Client: Which surface of this Serratia toxin does the antibody Fv cover? Here are the sequences.

Toxin: MKQTEMPAFRLTPQAQQDLLAIRHFTIEHWGQAQSRRYLEQLREVMQHLADMPEAGKAHFHDLGEEIRSFPYASHRIYYRSRPAGITVLAILHQAMVPHRHLEQQL

Starting Fv: VH: QVQLVQSGAEVKKPGSSVKVSCKASGYTSDIGALHWVRQAPGQGLEWMGIISTTLDYTYYNQRFKGRVTITADESTSTAYMELSSLRSEDTAVYYCARTNDNILVIAYWGQGTLVTVSS VL: DIVMTQTPLSLSVTPGQPASISCRSSQSLLDSNGNTYLHWYLQKPGQSPQLLIYKVSNRYSGVPDRFSGSGSGTDFTLKISRVEAEDVGVYYCMQYLDDPLTFGQGTKLEIK

Folding the sequences together gives this model.
């Protein structure tokens, strides 16, 4: 039996809350089956980004941290790369993304 | 209002594995977002990982180098933490701890399970 | 890893007197959205940890108002305005900005 050492994604508290909000919204508007499928797809995208952090669009911020973003369907995943994966910072609906430092150039 | 009850103390030999259970009950019995934290005798607290059954999400502290596995069974309201390839420095009290869903901060703790690893 | 450093590591207080515990992080705990992920826990003798203060200054349900938290960035303080006998134990600060979650070394509070 072998424990995996593959790249992994971590969800910040904000990202966890974003996913819970997406789940509530998608259950209400699409039903449980489609909501589960959408969350599974988001999880697969986040795992792909953990495997290949450079896949997303890079952003420069005043805080000196490189943040990347990657679109999936109606949402955009904001994340930071790590030695063994990524940290997902937020998952925002694209129609609700303001013109702020997290959302410079998409 | 949420109660977490853990399995009893264990004595293990180096190189073996231990699996500690954590059963949720009370106002809400779902596992939700649950963490495992250990405390070596006379030492501070060390985070081992998280499982969120709602989000189908599990993440481990990399310091355990893949030795830890966290699982949950919502049908029995029970989470499990398995630590393999045990060493003497794994001797500790192991806690499960659940997030309060309104604030997303660890707020409810199990009573702790002493695991002693001795040769 | 974000290192959390507490001072003092041990504190002996006469009942009714104030106490102050400092926690310093090795990097800012402020995220880009203005949230600060610093929490305080108390572990009473023989018990599991219990949440006192979350996100710097918010008292958790049931926590007496003699407990308060303050700070920003990398420097945080837990204050007890009047220490009572039931306040004995080890106090931990904890961050959940970044993996792994990390705790301070603990501050043991005793009654003189």
């Amino acid at each position: 039996m072998k424990q995996t050492e593959m790249p992994a994604f971590r969800l910040t508290p904000q990202a966890q809350q974003d996913l819970l909000a997406i789940r509530h919204f998608t259950i209400e508007h699409w039903g449980q089956a489609q909501s589960r499928r959408y969350l599974e797809q988001l999880r697969e995208v986040m795992q792909h980004l953990a495997d290949m952090p450079e896949a997303g669009k890079a952003h420069f911020h005043d805080l000196g941290e490189e943040i990347r973003s990657f679109p999936y369907a109606s949402h955009r995943i904001y994340y930071r790369s790590r030695p063994a994966g990524i940290t997902v910072l937020a998952i925002l609906h694209q129609a609700m993304v303001p013109h702020r430092h997290l959302e410079q150039q998409l | 209002q949420v109660q977490l009850v853990q399995s009893g103390a264990e004595v293990k030999k180096p190189g073996s594995s231990v699996k500690v259970s954590c059963k949720a009950s009370g106002y809400t019995s779902d596992i939700g977002a649950l963490h495992w934290v250990r405390q070596a005798p006379g030492q501070g607290l060390e985070w081992m990982g998280i499982i969120s059954t709602t989000l189908d999400y599990t993440y481990y502290n990399q310091r355990f180098k893949g030795r830890v596995t966290i699982t949950a069974d919502e049908s029995t309201s029970t989470a499990y933490m398995e630590l393999s390839s045990l060493r003497s420095e794994d001797t500790a009290v192991y806690y499960c701890a659940r997030t309060n869903d309104n604030i997303l901060v660890i707020a409810y703790w199990g009573q702790g399970t002493l695991v002693t690893v001795s040769s | 890893d974000i290192v959390m450093t507490q001072t003092p590591l041990s504190l002996s207080v006469t009942p009714g007197q104030p106490a102050s515990i400092s926690c310093r992080s090795s990097q800012s705990l402020l995220d880009s959205n203005g949230n600060t992920y610093l929490h305080w826990y108390l572990q009473k003798p023989g018990q599991s940890p219990q949440l006192l203060i979350y996100k710097v200054s918010n008292r958790y349900s049931g926590v007496p108002d003699r407990f308060s938290g303050s700070g920003s960035g990398t420097d945080f303080t837990l204050k007890i305005s009047r220490v009572e006998a039931e306040d004995v134990g080890v106090y931990y600060c904890m961050q959940y900005l970044d993996d792994p979650l990390t705790f301070g070394q603990g501050t043991k509070l005793e009654i003189k």

Consultant: It covers a strand carrying Phe9, Arg10 and Leu11, and the helix that follows from Pro13. Numbering is sequential along each chain, and residues are the toxin's unless marked heavy or light. All structures and binding outcomes here are computed predictions, not measurements.

Client: What does light D99T do? The aspartate forms salt bridges with Arg10 and Arg82.

Consultant: The modelled interaction gets weaker, so the starting Fv remains the working design. Threonine hydrogen-bonds to Arg10, which probably cannot make up for two lost charge pairs.

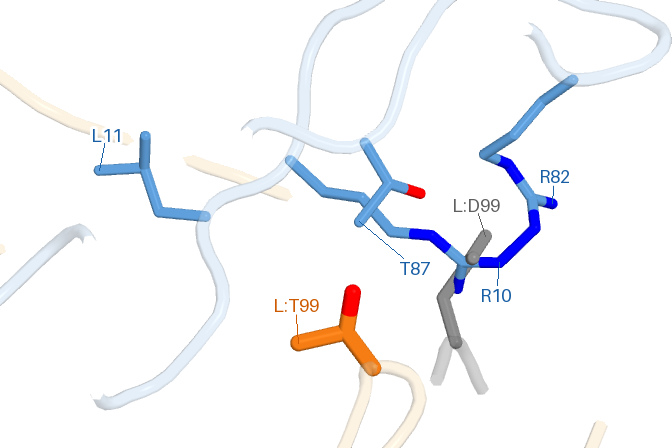
Light D99T near Arg10 and Arg82, with the old side chain gray, the new one orange and toxin residues blue. Dashes in these pictures mark polar contacts in a single prediction; a bond that most other predictions lack is treated as absent in the text.

Client: And heavy Y57N with light N33D? The tyrosine lies against Phe9, Arg10 and Leu11 and hydrogen-bonds to the Leu11 backbone, while light Asn33 grazes Gln14 and Leu102.

Consultant: The pair is predicted to be very harmful and is dropped. No reliable binding arrangement emerges. Losing the ring on the strand is a plausible cause, but this mutant cannot separate the two mutations.

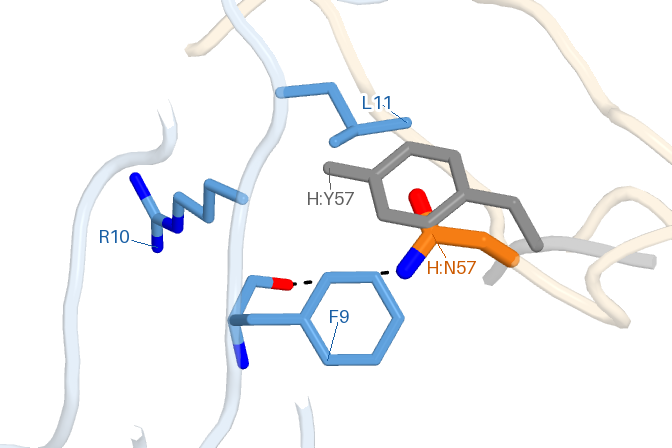
Heavy Y57N beside Phe9, Arg10 and Leu11.

Client: What about heavy A33I, where alanine has no consistent contact?

Consultant: The modelled interface is essentially unchanged, and alanine stays. Isoleucine only brushes Gln16 and Leu20, while heavy Thr54 loses its packing against Leu20, so there seems to be little net gain.

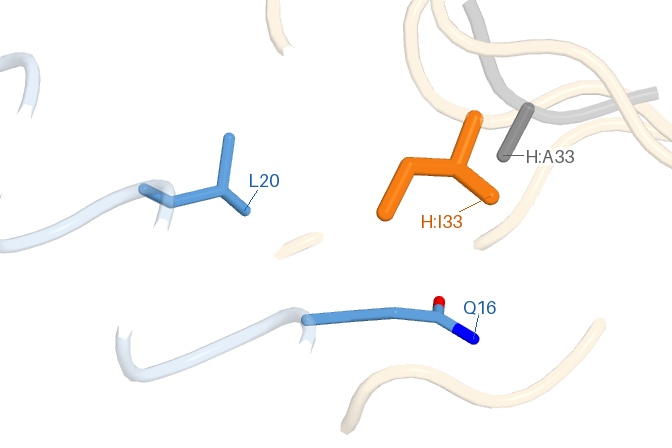
Heavy A33I with Gln16 and Leu20.

Client: How does heavy Y57E fare, replacing that tyrosine on the strand?

Consultant: The modelled interface deteriorates sharply, leaving no dependable placement, so tyrosine is retained. A charged glutamate probably cannot supply the broad ring surface that suits Phe9 and Leu11.

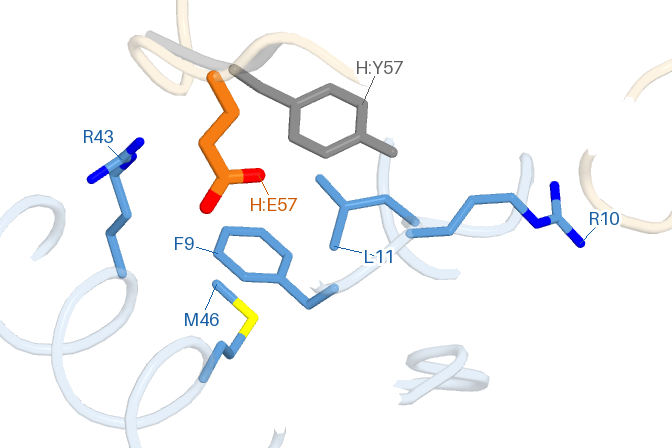
Heavy Y57E laid onto the working design's pose, near Phe9, Arg10 and Leu11.

Client: Light Tyr96 rests against Pro13. What happens with light Y96F?

Consultant: It is predicted to be harmful and is set aside. Phenylalanine only skims Pro13, although light Asn33 gains a hydrogen bond to Gln14. The missing hydroxyl may help seat the ring.

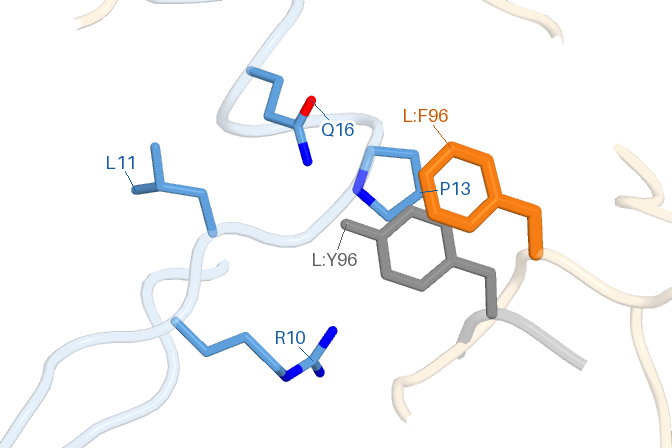
Light Y96F with Arg10, Pro13 and Gln16.

Client: And light S32Q? The serine has glancing contact with His101 and Leu102.

Consultant: That is predicted to be harmless but no help, so serine stays. Glutamine grazes Ile67, Leu89, Ala90 and Gln105. Elsewhere, light Tyr96 meets Arg10 and light Asp98 pairs with Arg80; the contacts don't explain why these bring no benefit.

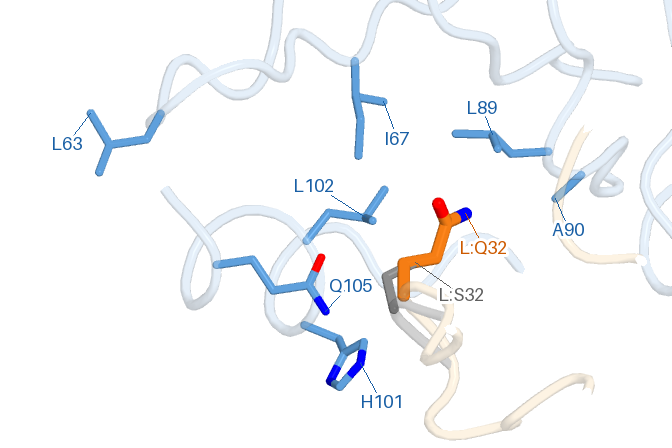
Light S32Q among Ile67, Leu89, His101, Leu102 and Gln105.

Client: Heavy Thr54 sits against Leu20 and Arg23. What follows from heavy T54F?

Consultant: The modelled interaction gets stronger, and this mutant becomes the working design. Phenylalanine keeps both neighbours and reaches Leu19 and Leu39, probably burying more hydrophobic surface. The Fv also shifts: heavy Asp30 pairs with Arg23 and heavy Ala33 meets Leu20. In exchange, heavy Leu55 leaves Gln16 and Leu20, light Asp98 leaves Arg82, and heavy Arg98 approaches the like charge of Arg23.

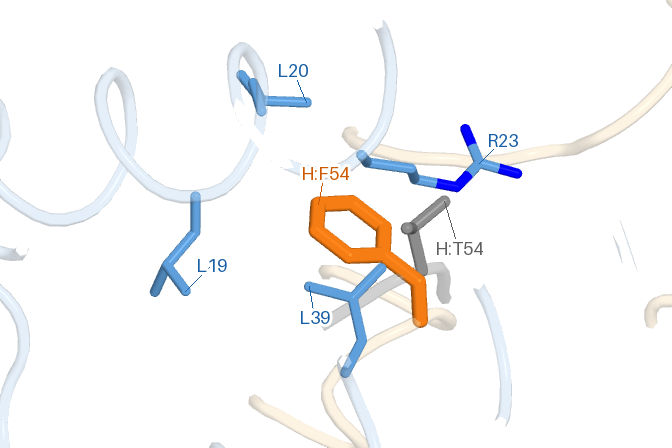
Heavy T54F with Leu19, Leu20, Arg23 and Leu39, the old binder laid onto the new pose.

Client: What about heavy F54E with light Y96R? The phenylalanine covers those leucines, and the tyrosine now hydrogen-bonds to Gln16 besides touching Pro13.

Consultant: Together they make the modelled interaction far weaker, and neither is kept. No convincing complex forms. Putting charges against nonpolar surfaces is likely costly, though the blame cannot be divided.

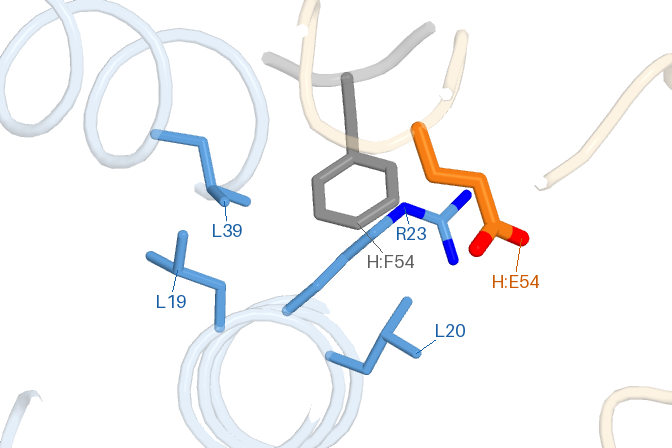
Heavy F54E facing Leu19, Leu20, Arg23 and Leu39.

Client: Heavy Leu104, in CDR-H3, contacts Gln17 and Leu20. Does heavy L104I matter?

Consultant: Predicted binding holds level, and leucine stays for this comparison. Isoleucine touches the same two residues, as seems reasonable for a nonpolar side chain of equal size.

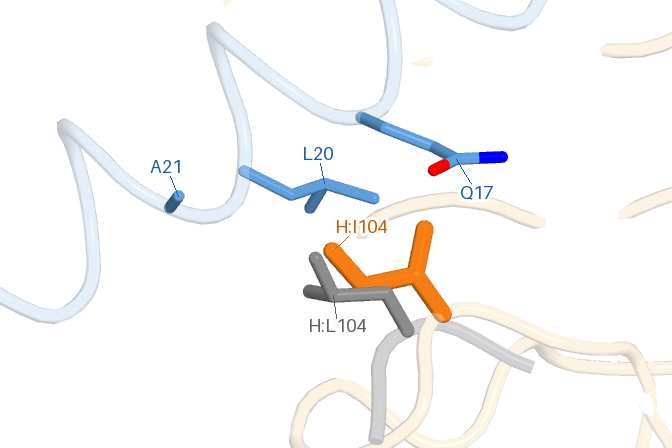
Heavy L104I beside Gln17, Leu20 and Ala21.

Client: And light Y96N, at the tyrosine touching Pro13 and Gln16?

Consultant: The modelled interface deteriorates, so tyrosine remains. Asparagine loses the Gln16 hydrogen bond and makes only faint contact with Pro13 and Gln17. It is probably too short to stand in for the ring and its hydroxyl.

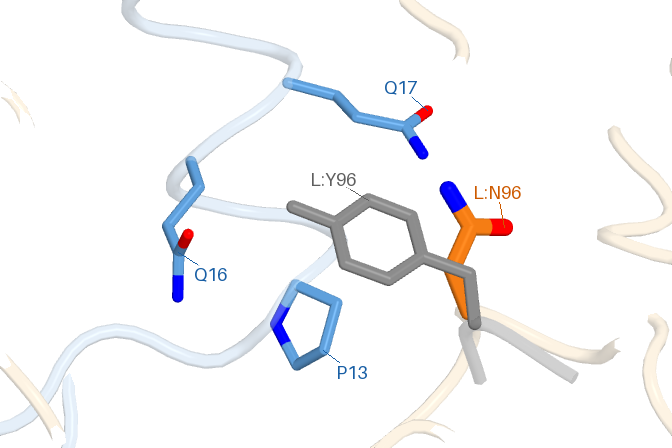
Light Y96N with Pro13, Gln16 and Gln17.

Client: How does light D99T behave in this working design, where the aspartate pairs only with Arg10?

Consultant: Here it is predicted to be harmless, though it is not adopted. Threonine brushes Pro13, and light Asp98 also loses its salt bridge to Arg10. With no Arg82 pairing to give up, the aspartate may matter less than before.

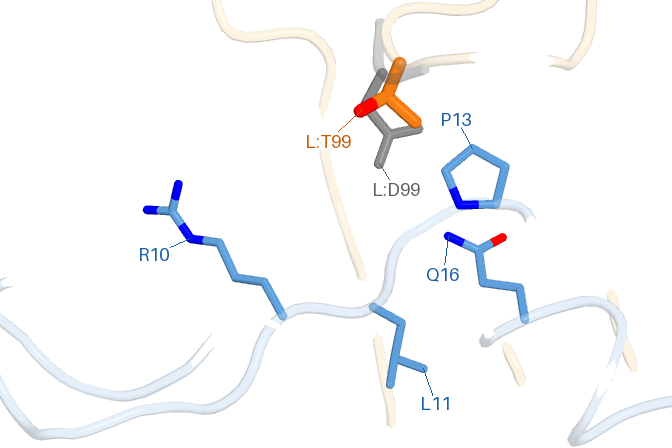
Light D99T near Arg10 and Pro13.

Client: What if light D99P replaces that same partner of Arg10?

Consultant: The modelled interaction gets much weaker, with no trustworthy placement, and proline is rejected. Since threonine is tolerated, lost charge is an unlikely explanation on its own. Proline lacks a backbone NH and may distort CDR-L3.

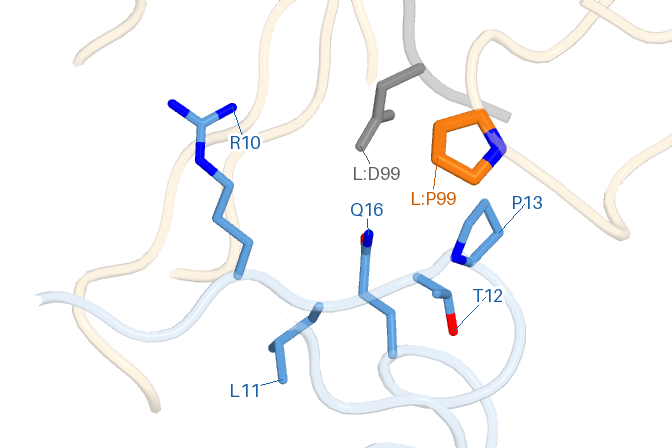
Light D99P beside Arg10, Thr12 and Pro13.

Client: Suppose heavy L104I and light D99T come together, changing the leucine on Gln17 and Leu20 and the aspartate on Arg10?

Consultant: The prediction hardly moves, and the working design stands. Isoleucine lies against Pro13, Gln16 and Gln17, and threonine makes a backbone hydrogen bond with Arg10. These contacts apparently balance those lost.

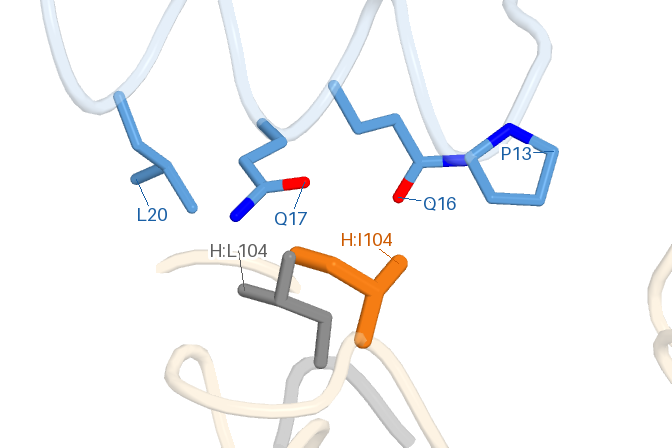
Heavy L104I with Pro13, Gln16, Gln17 and Leu20, the old binder laid onto the new pose.

Client: And heavy L104I with light Y37W? Both old residues touch Gln17, and the leucine also meets Leu20.

Consultant: The modelled interface improves, and both mutations enter the working design. Tryptophan lies against Gln17 and hydrogen-bonds to it, isoleucine adds Ala21, and light Asp31 and light Ser32 engage Gln14. Because heavy L104I alone changes little, tryptophan probably drives the gain, though it may need its partner.

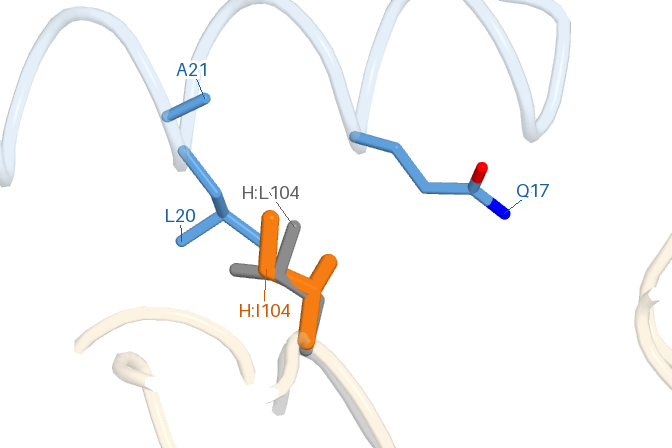
Heavy L104I against Gln17, Leu20 and Ala21.

Client: Heavy Ser52 has no lasting contact with the toxin. What does heavy S52I do?

Consultant: It is predicted to be helpful and is carried forward. Isoleucine settles against Gln16, and heavy Phe54 regains a contact with Leu39 that had slipped. The larger side chain probably fills a gap and steadies CDR-H2.

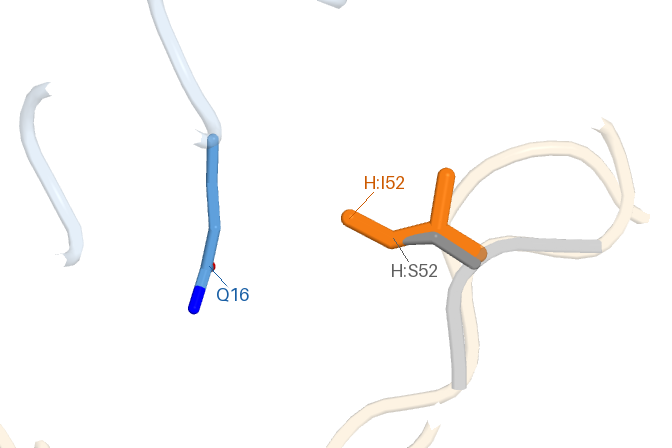
Heavy S52I next to Gln16.

Client: Which design comes out best overall?

Consultant: The one carrying heavy S52I, T54F and L104I with light Y37W. Its modelled interaction is far stronger than the starting Fv's, and its interface is predicted with confidence.

Its sequence: VH: QVQLVQSGAEVKKPGSSVKVSCKASGYTSDIGALHWVRQAPGQGLEWMGIIITFLDYTYYNQRFKGRVTITADESTSTAYMELSSLRSEDTAVYYCARTNDNIIVIAYWGQGTLVTVSS VL: DIVMTQTPLSLSVTPGQPASISCRSSQSLLDSNGNTWLHWYLQKPGQSPQLLIYKVSNRYSGVPDRFSGSGSGTDFTLKISRVEAEDVGVYYCMQYLDDPLTFGQGTKLEIK

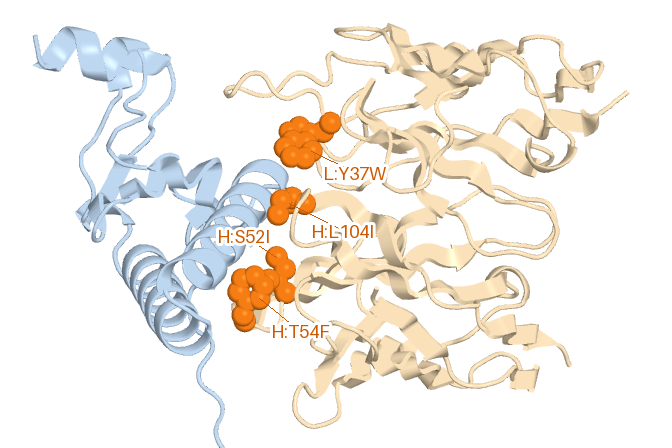
The whole final complex, toxin pale blue and Fv pale orange, with side chains that differ from the start as orange spheres.

Client: So what does this toxin want from a binder?

Consultant: The predictions favor aromatic side chains across the strand and helix: heavy Tyr57 on Phe9, Arg10 and Leu11, heavy Phe54 on the patch around Leu20 and Leu39, and light Tyr96 at Pro13 and Gln16, where neither phenylalanine nor asparagine does as well. They also favor nonpolar bulk from heavy Ile52 at Gln16, and light Trp37 together with heavy Ile104 around Gln17.

Acidic residues meet the arginines, with heavy Asp30 and heavy Asp101 at Arg23 and light Asp99 at Arg10, although threonine is tolerated at that light position once heavy Phe54 is present. The predictions argue against glutamate at heavy 57, proline at light 99, and the pairs heavy Y57N with light N33D and heavy F54E with light Y96R. In general, avoid trading the interface's rings for small polar or charged side chains.